The target was a YCII-related domain-containing protein from Bacillales.

Target sequence: MKTYVAFLSMLDEEKSAQFRGEHLAYLEQMNKDGHIFAYGRFQDGSGGMVIYQAETLDEAKGYATADPFIKKGARKLDIKEWAMTPGAVQ

Starting nanobody binder, numbered sequentially along the chain: DVQLVESGGGLVQPGGSLRLSCAASGFTISEHSMGWFRQAPGKEREFIGAIQRDGTTTYYEVSEKGRFTISRDNSKNTLYLQMNSLRPEDTAVYYCAALIALSQNGRKYYWGQGTLVTVSS

Predicted structure:
Amino acid sequence: MKTYVAFLSMLDEEKSAQFRGEHLAYLEQMNKDGHIFAYGRFQDGSGGMVIYQAETLDEAKGYATADPFIKKGARKLDIKEWAMTPGAVQ
Amino acid sequence: DVQLVESGGGLVQPGGSLRLSCAASGFTISEHSMGWFRQAPGKEREFIGAIQRDGTTTYYEVSEKGRFTISRDNSKNTLYLQMNSLRPEDTAVYYCAALIALSQNGRKYYWGQGTLVTVSS
């Protein structure tokens, strides 16, 4: 399993407000299914970040592009493989 | 023992259809994320799509979603891949996979042995 960081940069504040509920429901489902390491918003309002665990980039992109925020054009997707070193703090 | 056995591969003409099966044992497929991948000779393994515990499906590309459909039959503990409008570039070994937790921080795909699909005139 590899780690992929999906940056969800703000594109459309009205669409973000409109689809936030669906976005959060999607992330909750993906988290329950074991695909998410962590996620959250940036406090400055510039967007958020979702960290996926997947076998391939194609898999991570499949999950990230199915996110309502990306499907509806509320956010811009940038995704990178991350050579994560886990910290001690949980 | 966790085991996955794919079947249903073979030779098919372009434009044809094929249904692959993945019989699971040692676990209950509805309790895990399940996926289909493929690997053509000399290429990296590609993600096709996944089915989540609630039955929701996700596909890598829209064109593959339009031609390929993932389903499951929980009573038979079996995952399916329906492939339509097959093209020569779909020639590959097709693998089913189950995402199973090993530990609090570890998840691992368990893989079948694969089934060969050849699309040729």

Nothing was measured experimentally; all structures and outcomes are computed predictions.

The interaction made by the S33H/Q52K/L99W variant was predicted to lose much of its strength against the starting design, the first parent. Binder S33 (CDR1) and Q52 (CDR2) had hydrogen-bonded to target H35, while L99 (CDR3) lay against target M1 and G34. The variant could not be placed reliably. Larger side chains may have crowded this target loop, but no single swap could be blamed.

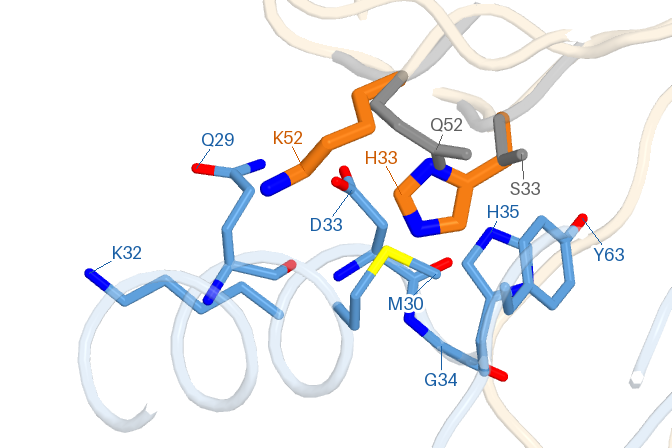
Q52K and S33H overlaid on the parent's pose, with old side chains in gray, new ones in orange and target residues, including D33 and H35, in blue. The close-ups each come from a single predicted structure, whose polar contacts are dashed; only those that persist from model to model count as bonds in the text.

Modeling suggested that, upon the CDR2 swaps Q52L, D54S and T58L, the binder gained affinity. L52 traded contacts with target D33 and H35 for packing against helical target residues Q29 and M30. L58 met target Y63 and A66, where threonine had met G62 and Y63. S54 hydrogen-bonded to target Q29, which aspartate had only grazed. Binder S33 and T56 gained hydrogen bonds to target D33 and Q29, respectively, although some framework packing was lost. The leucines plausibly suited the nonpolar parts of the helices, and the variant, with all three swaps, became the parent.

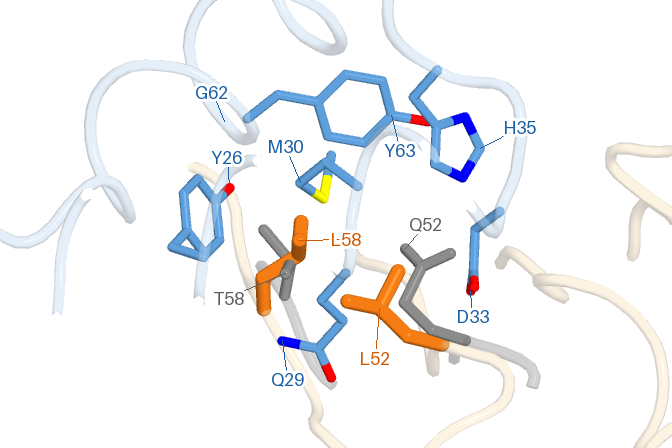
Q52L and T58L beside target Q29, M30, H35 and Y63.

With H32Y in CDR1, predicted affinity went down. Neither histidine nor tyrosine touched the target consistently, but the hydrogen bond from binder T56 to target Q29 disappeared, suggesting an indirect effect on CDR2.

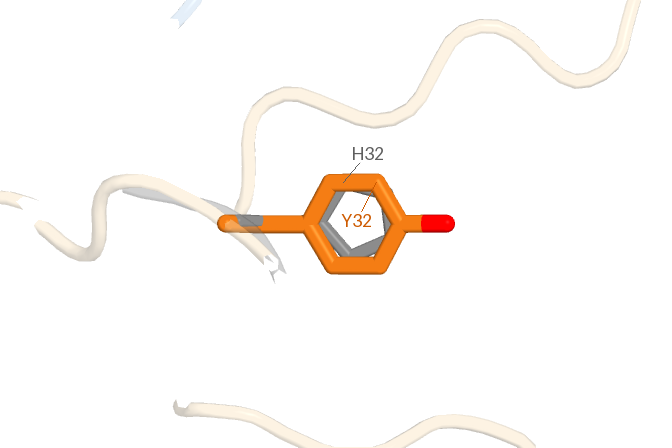
H32Y, with no target residue near enough to draw.

The modeled interaction between the target and the R53N/S54T/R107G variant suffered greatly, and no dependable binding mode emerged. Binder R53 had hydrogen-bonded to target K32 and D33, S54 to target Q29, and R107 (CDR3) to the backbone of target G34. Polar contacts in two loops were thus altered together.

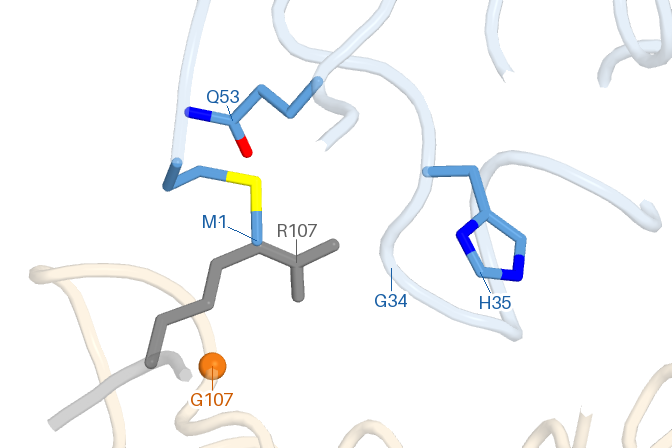
R107G overlaid on the parent's pose near target G34, H35 and Q53.

The L52T/S54H/Y109K variant made a far weaker predicted interaction than the parent and had no well-defined position. Binder L52 and S54 had engaged the target helix around Q29. Y109 (CDR3) had rested against target M1, E55 and E59 and hydrogen-bonded to E59. Offering a positive charge to these glutamates was not sufficient in this combination.

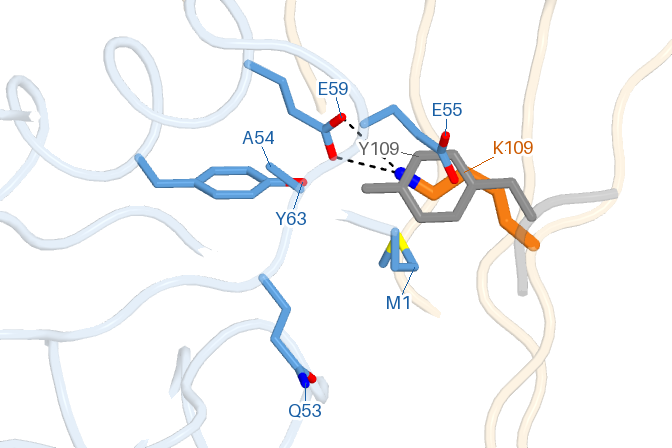
Y109K beside target M1, E55, E59 and Y63.

Modeling suggested that, upon R53W, R107Y and Y109R, the binder lost much of its affinity. Aromatic rings replaced the two arginines that had bonded to the target backbone at K32 and G34, while arginine replaced the ring beside target E59. The resulting complex was too uncertain to show which change mattered.

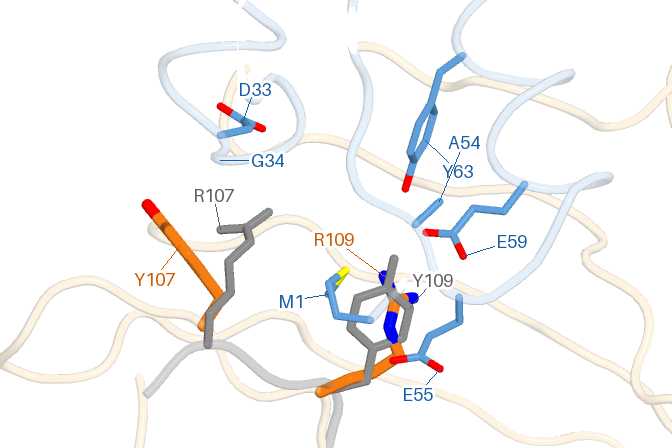
R107Y and Y109R overlaid on the parent's pose near target M1, G34 and E59.

With R107I alone, predicted affinity fell sharply, and the binder was no longer reliably placed. An isoleucine side chain cannot donate the hydrogen bond that arginine had made to the backbone of target G34, and this parent may have depended on it.

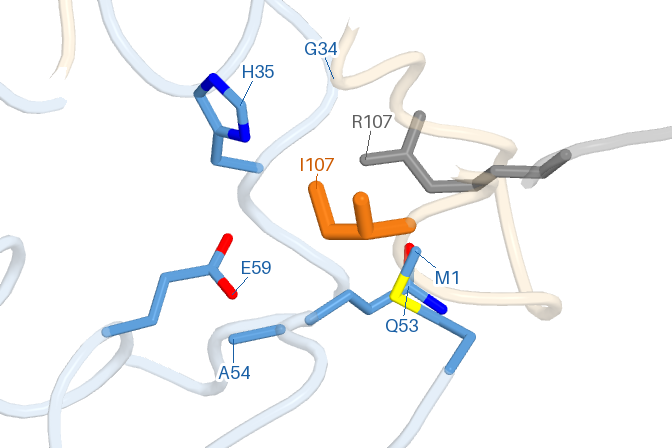
R107I overlaid on the parent's pose near target M1, G34 and Q53.

The computed interaction between the target and the R107T variant suffered heavily, again without a trustworthy pose. Threonine can donate a hydrogen bond, but was probably too short to reach the backbone of target G34 as arginine had.

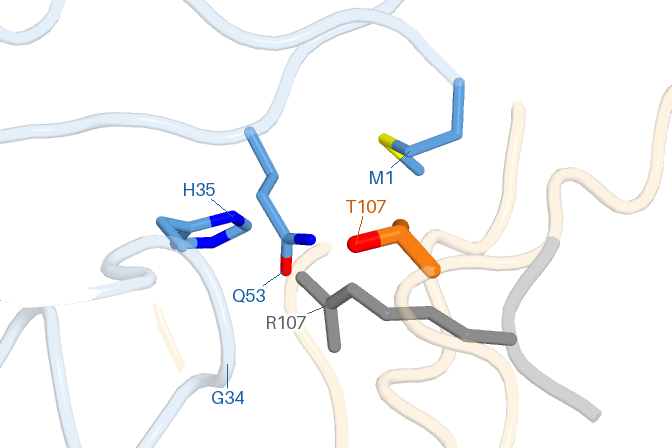
R107T overlaid on the parent's pose near target G34, H35 and Q53.

The interaction made by the L52V/L99Y/R107N variant was predicted to be much weaker than the parent's. The swaps shortened the side chain against target Q29 and M30, enlarged the one against target H35, and removed the arginine at target G34. New contacts could not be assigned, although losing R107 might have sufficed, given the single swaps there.

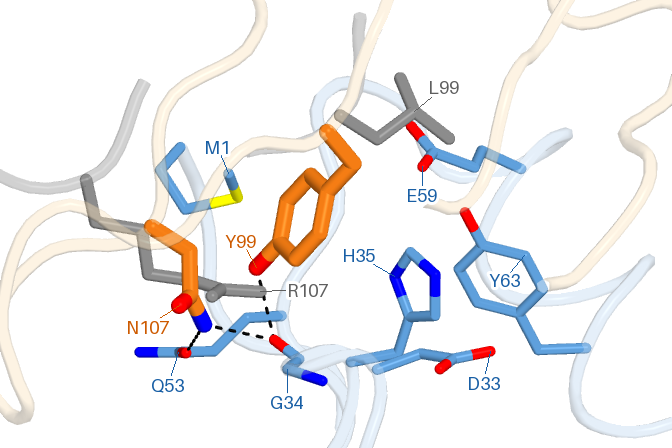
L99Y and R107N beside target M1, G34 and H35.

Modeling suggested that, upon I29V, L58T and Y109D, the binder lost a great deal of affinity, leaving its placement unresolved. Binder I29 (CDR1) had made no stable target contact, whereas L58 had covered target Y63 and A66. Aspartate at binder position 109 may have been repelled by target E55 and E59, although that swap was not isolated.

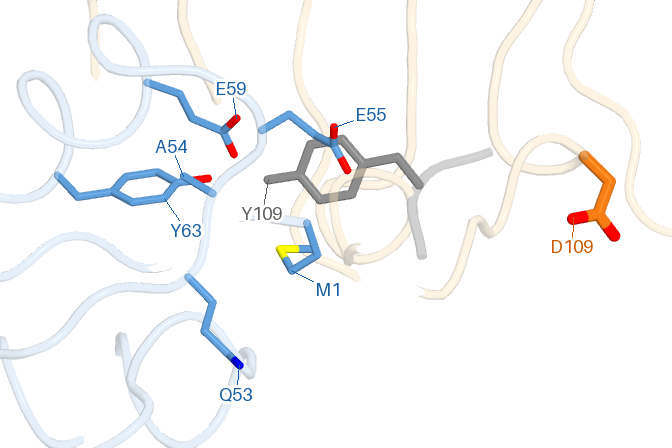
Y109D overlaid on the parent's pose near target M1, E55 and E59.

With L58T alone, predicted affinity declined. Threonine still touched target Y63 and A66, and binder framework residue F47 regained contact with that tyrosine. The partners alone therefore did not explain the loss; leucine's larger nonpolar surface probably covered this helical patch better.

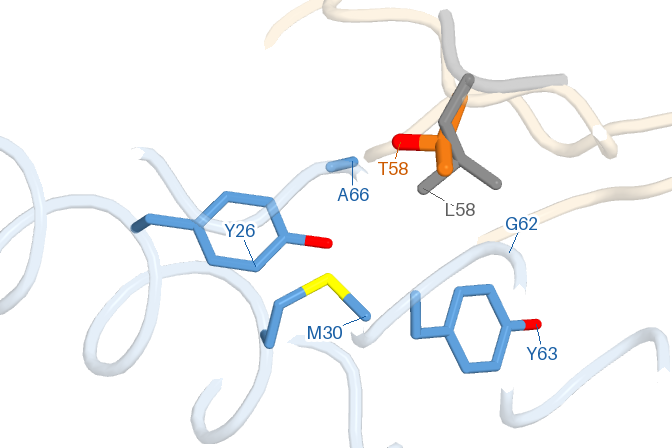
L58T beside target G62, Y63 and A66.

The modeled interaction between the target and the R53S variant benefited. Arginine had reached the backbone of target K32 and lain against target D33. Serine instead hydrogen-bonded to target Q29 and D33, while keeping the main-chain bond to D33. Binder S33 and S54 gained packing against target D33 and Q29, respectively, although binder S54, T56 and Y60 lost hydrogen bonds. The compact hydroxyl side chain may have let CDR2 fit the helix more closely. This variant became the parent.

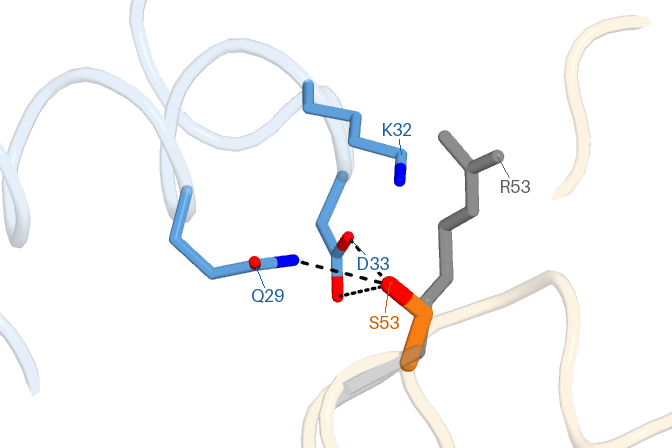
R53S beside target Q29, K32 and D33.

The L52R/L58W/Y109H variant lost much predicted binding strength against the new parent and gave no credible complex. Charge and bulk replaced the leucines lying against target M30, Y63 and A66, and histidine replaced a tyrosine that now hydrogen-bonded to both target E59 and Y63. Any of these could have spoiled the fit.

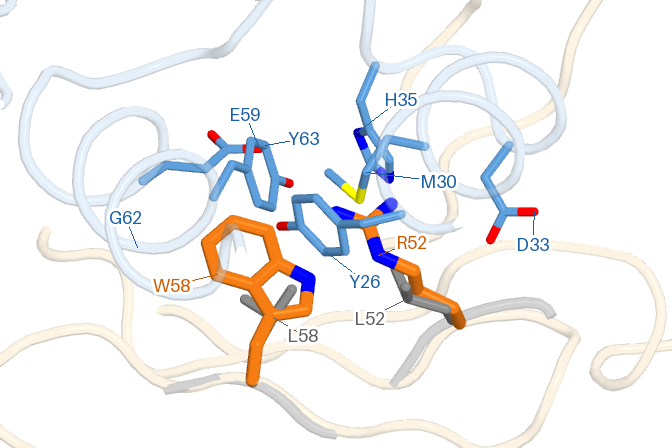
L52R and L58W overlaid on the parent's pose near target Y26, M30 and Y63.

Modeling suggested that, upon S33A, S53D and R107S, the binder's affinity dropped steeply, and its orientation became uncertain. Alanine lacked the hydroxyl that had bonded to target D33 and H35, aspartate brought a like charge toward target D33, and serine replaced an arginine bonded to target G34 and Q53. Their effects could not be separated.

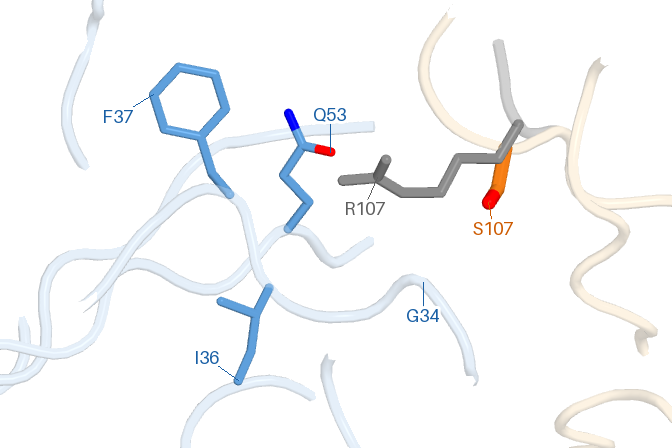
R107S overlaid on the parent's pose near target G34 and Q53.

With S53N, predicted affinity went far down. Asparagine retained the hydrogen bonds to target Q29 and D33 and added packing against D33, while binder S54 lost its contact with target Q29. These modest changes did not account for so large a loss.

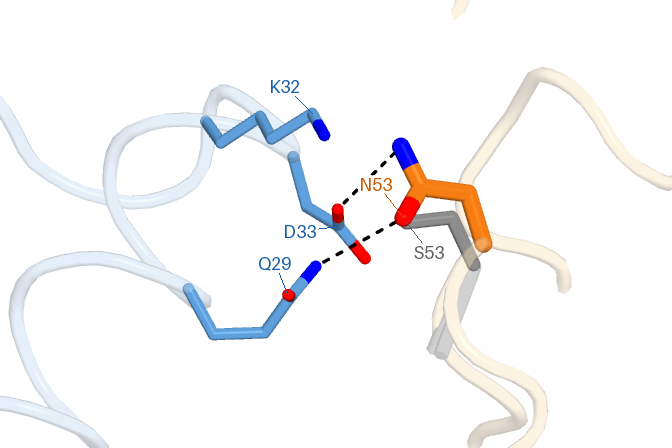
S53N beside target Q29, K32 and D33.

The computed interaction between the target and the Y109F variant suffered. The ring stayed against target M1 and E55, but without the hydroxyl it lost its hydrogen bonds to target E59 and Y63, along with its packing against E59. This suggested that a polar link to that helix mattered beyond the ring itself.

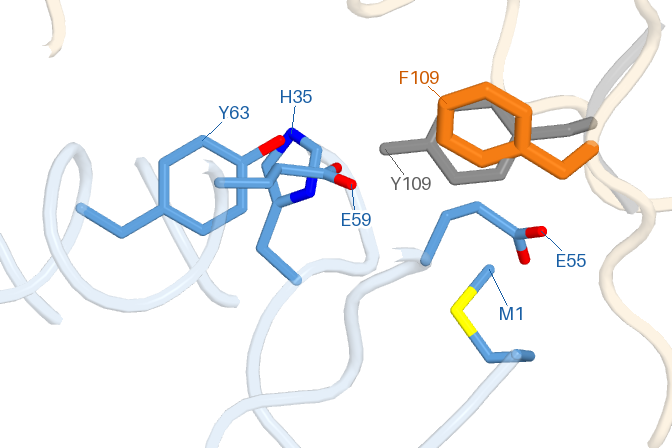
Y109F beside target M1, E55, E59 and Y63.

The interaction made by the S53Y/S54Y/Y109N variant was predicted to weaken greatly, with no reliable arrangement of the chains. Two rings may have been hard to accommodate where serines had met target Q29 and D33, and asparagine was perhaps too short to reach target E59.

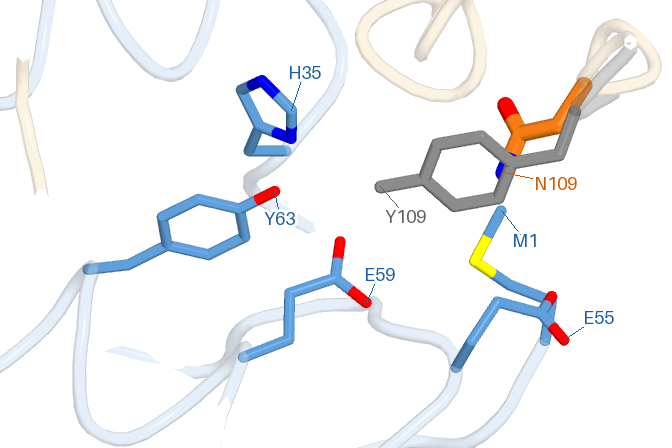
Y109N overlaid on the parent's pose near target M1, E59 and Y63.

Modeling suggested that, upon S33D, the binder lost much of its affinity and could not be positioned with certainty. Serine had nestled against target D33 and H35 and hydrogen-bonded to both. A carboxylate there probably removed a donor and repelled the target's aspartate.

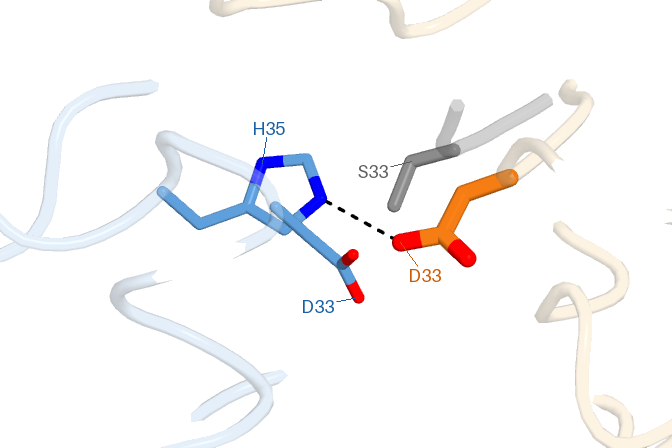
Binder swap S33D beside target D33 and H35.

With the CDR3 swaps L99T, R107I and Y109R, predicted affinity went up, and all three were kept. T99 still touched target H35 but no longer G34. I107 lay against target G34 without arginine's hydrogen bonds to target G34 and Q53. R109 stayed against target M1 and replaced tyrosine's other contacts with a salt bridge to target E59, while binder F47 gained contact with target G62. The salt bridge may have offset the lost bonds, but no swap could be credited alone. R107I by itself and Y109R with other partners had fared very poorly in the earlier R53-containing parent, so their effects appeared to depend on context.

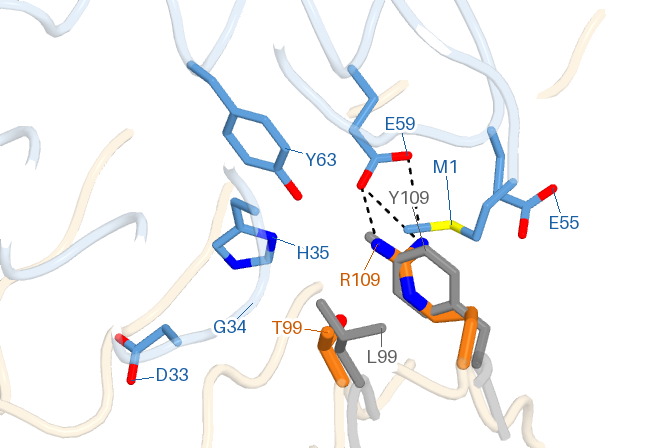
Y109R and L99T beside target M1, H35 and E59.

That variant was the best design overall, with far stronger predicted binding than the start and a confidently modeled interface. It carried Q52L, R53S, D54S, T58L, L99T, R107I and Y109R.

Final sequence: DVQLVESGGGLVQPGGSLRLSCAASGFTISEHSMGWFRQAPGKEREFIGAILSSGTTLYYEVSEKGRFTISRDNSKNTLYLQMNSLRPEDTAVYYCAATIALSQNGIKRYWGQGTLVTVSS

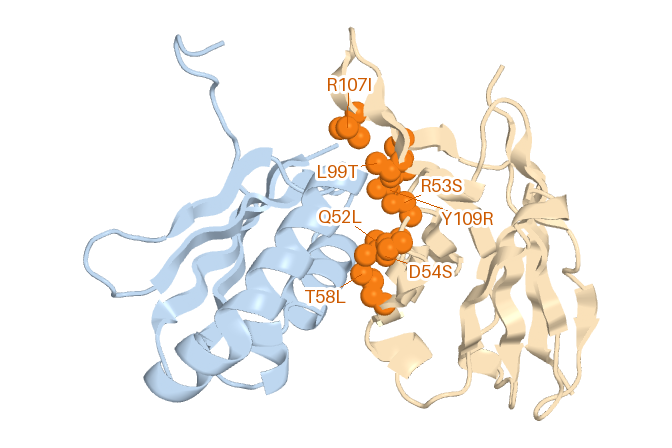
The final complex, with the target in pale blue, the binder in pale orange and side chains that differ from the start as orange spheres.

The predictions favored serines at binder positions 33 and 53, hydrogen-bonding to the target patch of Q29, D33 and H35, with another small polar residue at 54. They favored leucines at binder positions 52 and 58 against helical target residues M30, Y63 and A66. Position 109 was best served by a side chain bonding to target E59, either tyrosine alongside binder L99 and R107 or, better, arginine alongside T99 and I107. Binder framework residues F37, F47, Y60 and W111 covered the target from E55 to Y63 but were never varied. The predictions disfavored aspartate at binder position 33, asparagine at 53, threonine at 58, phenylalanine at 109, tyrosine at 32 and replacing R107 on its own. Combinations that added aromatic bulk at the interface, or set acidic side chains against the target's acidic residues, also fared poorly.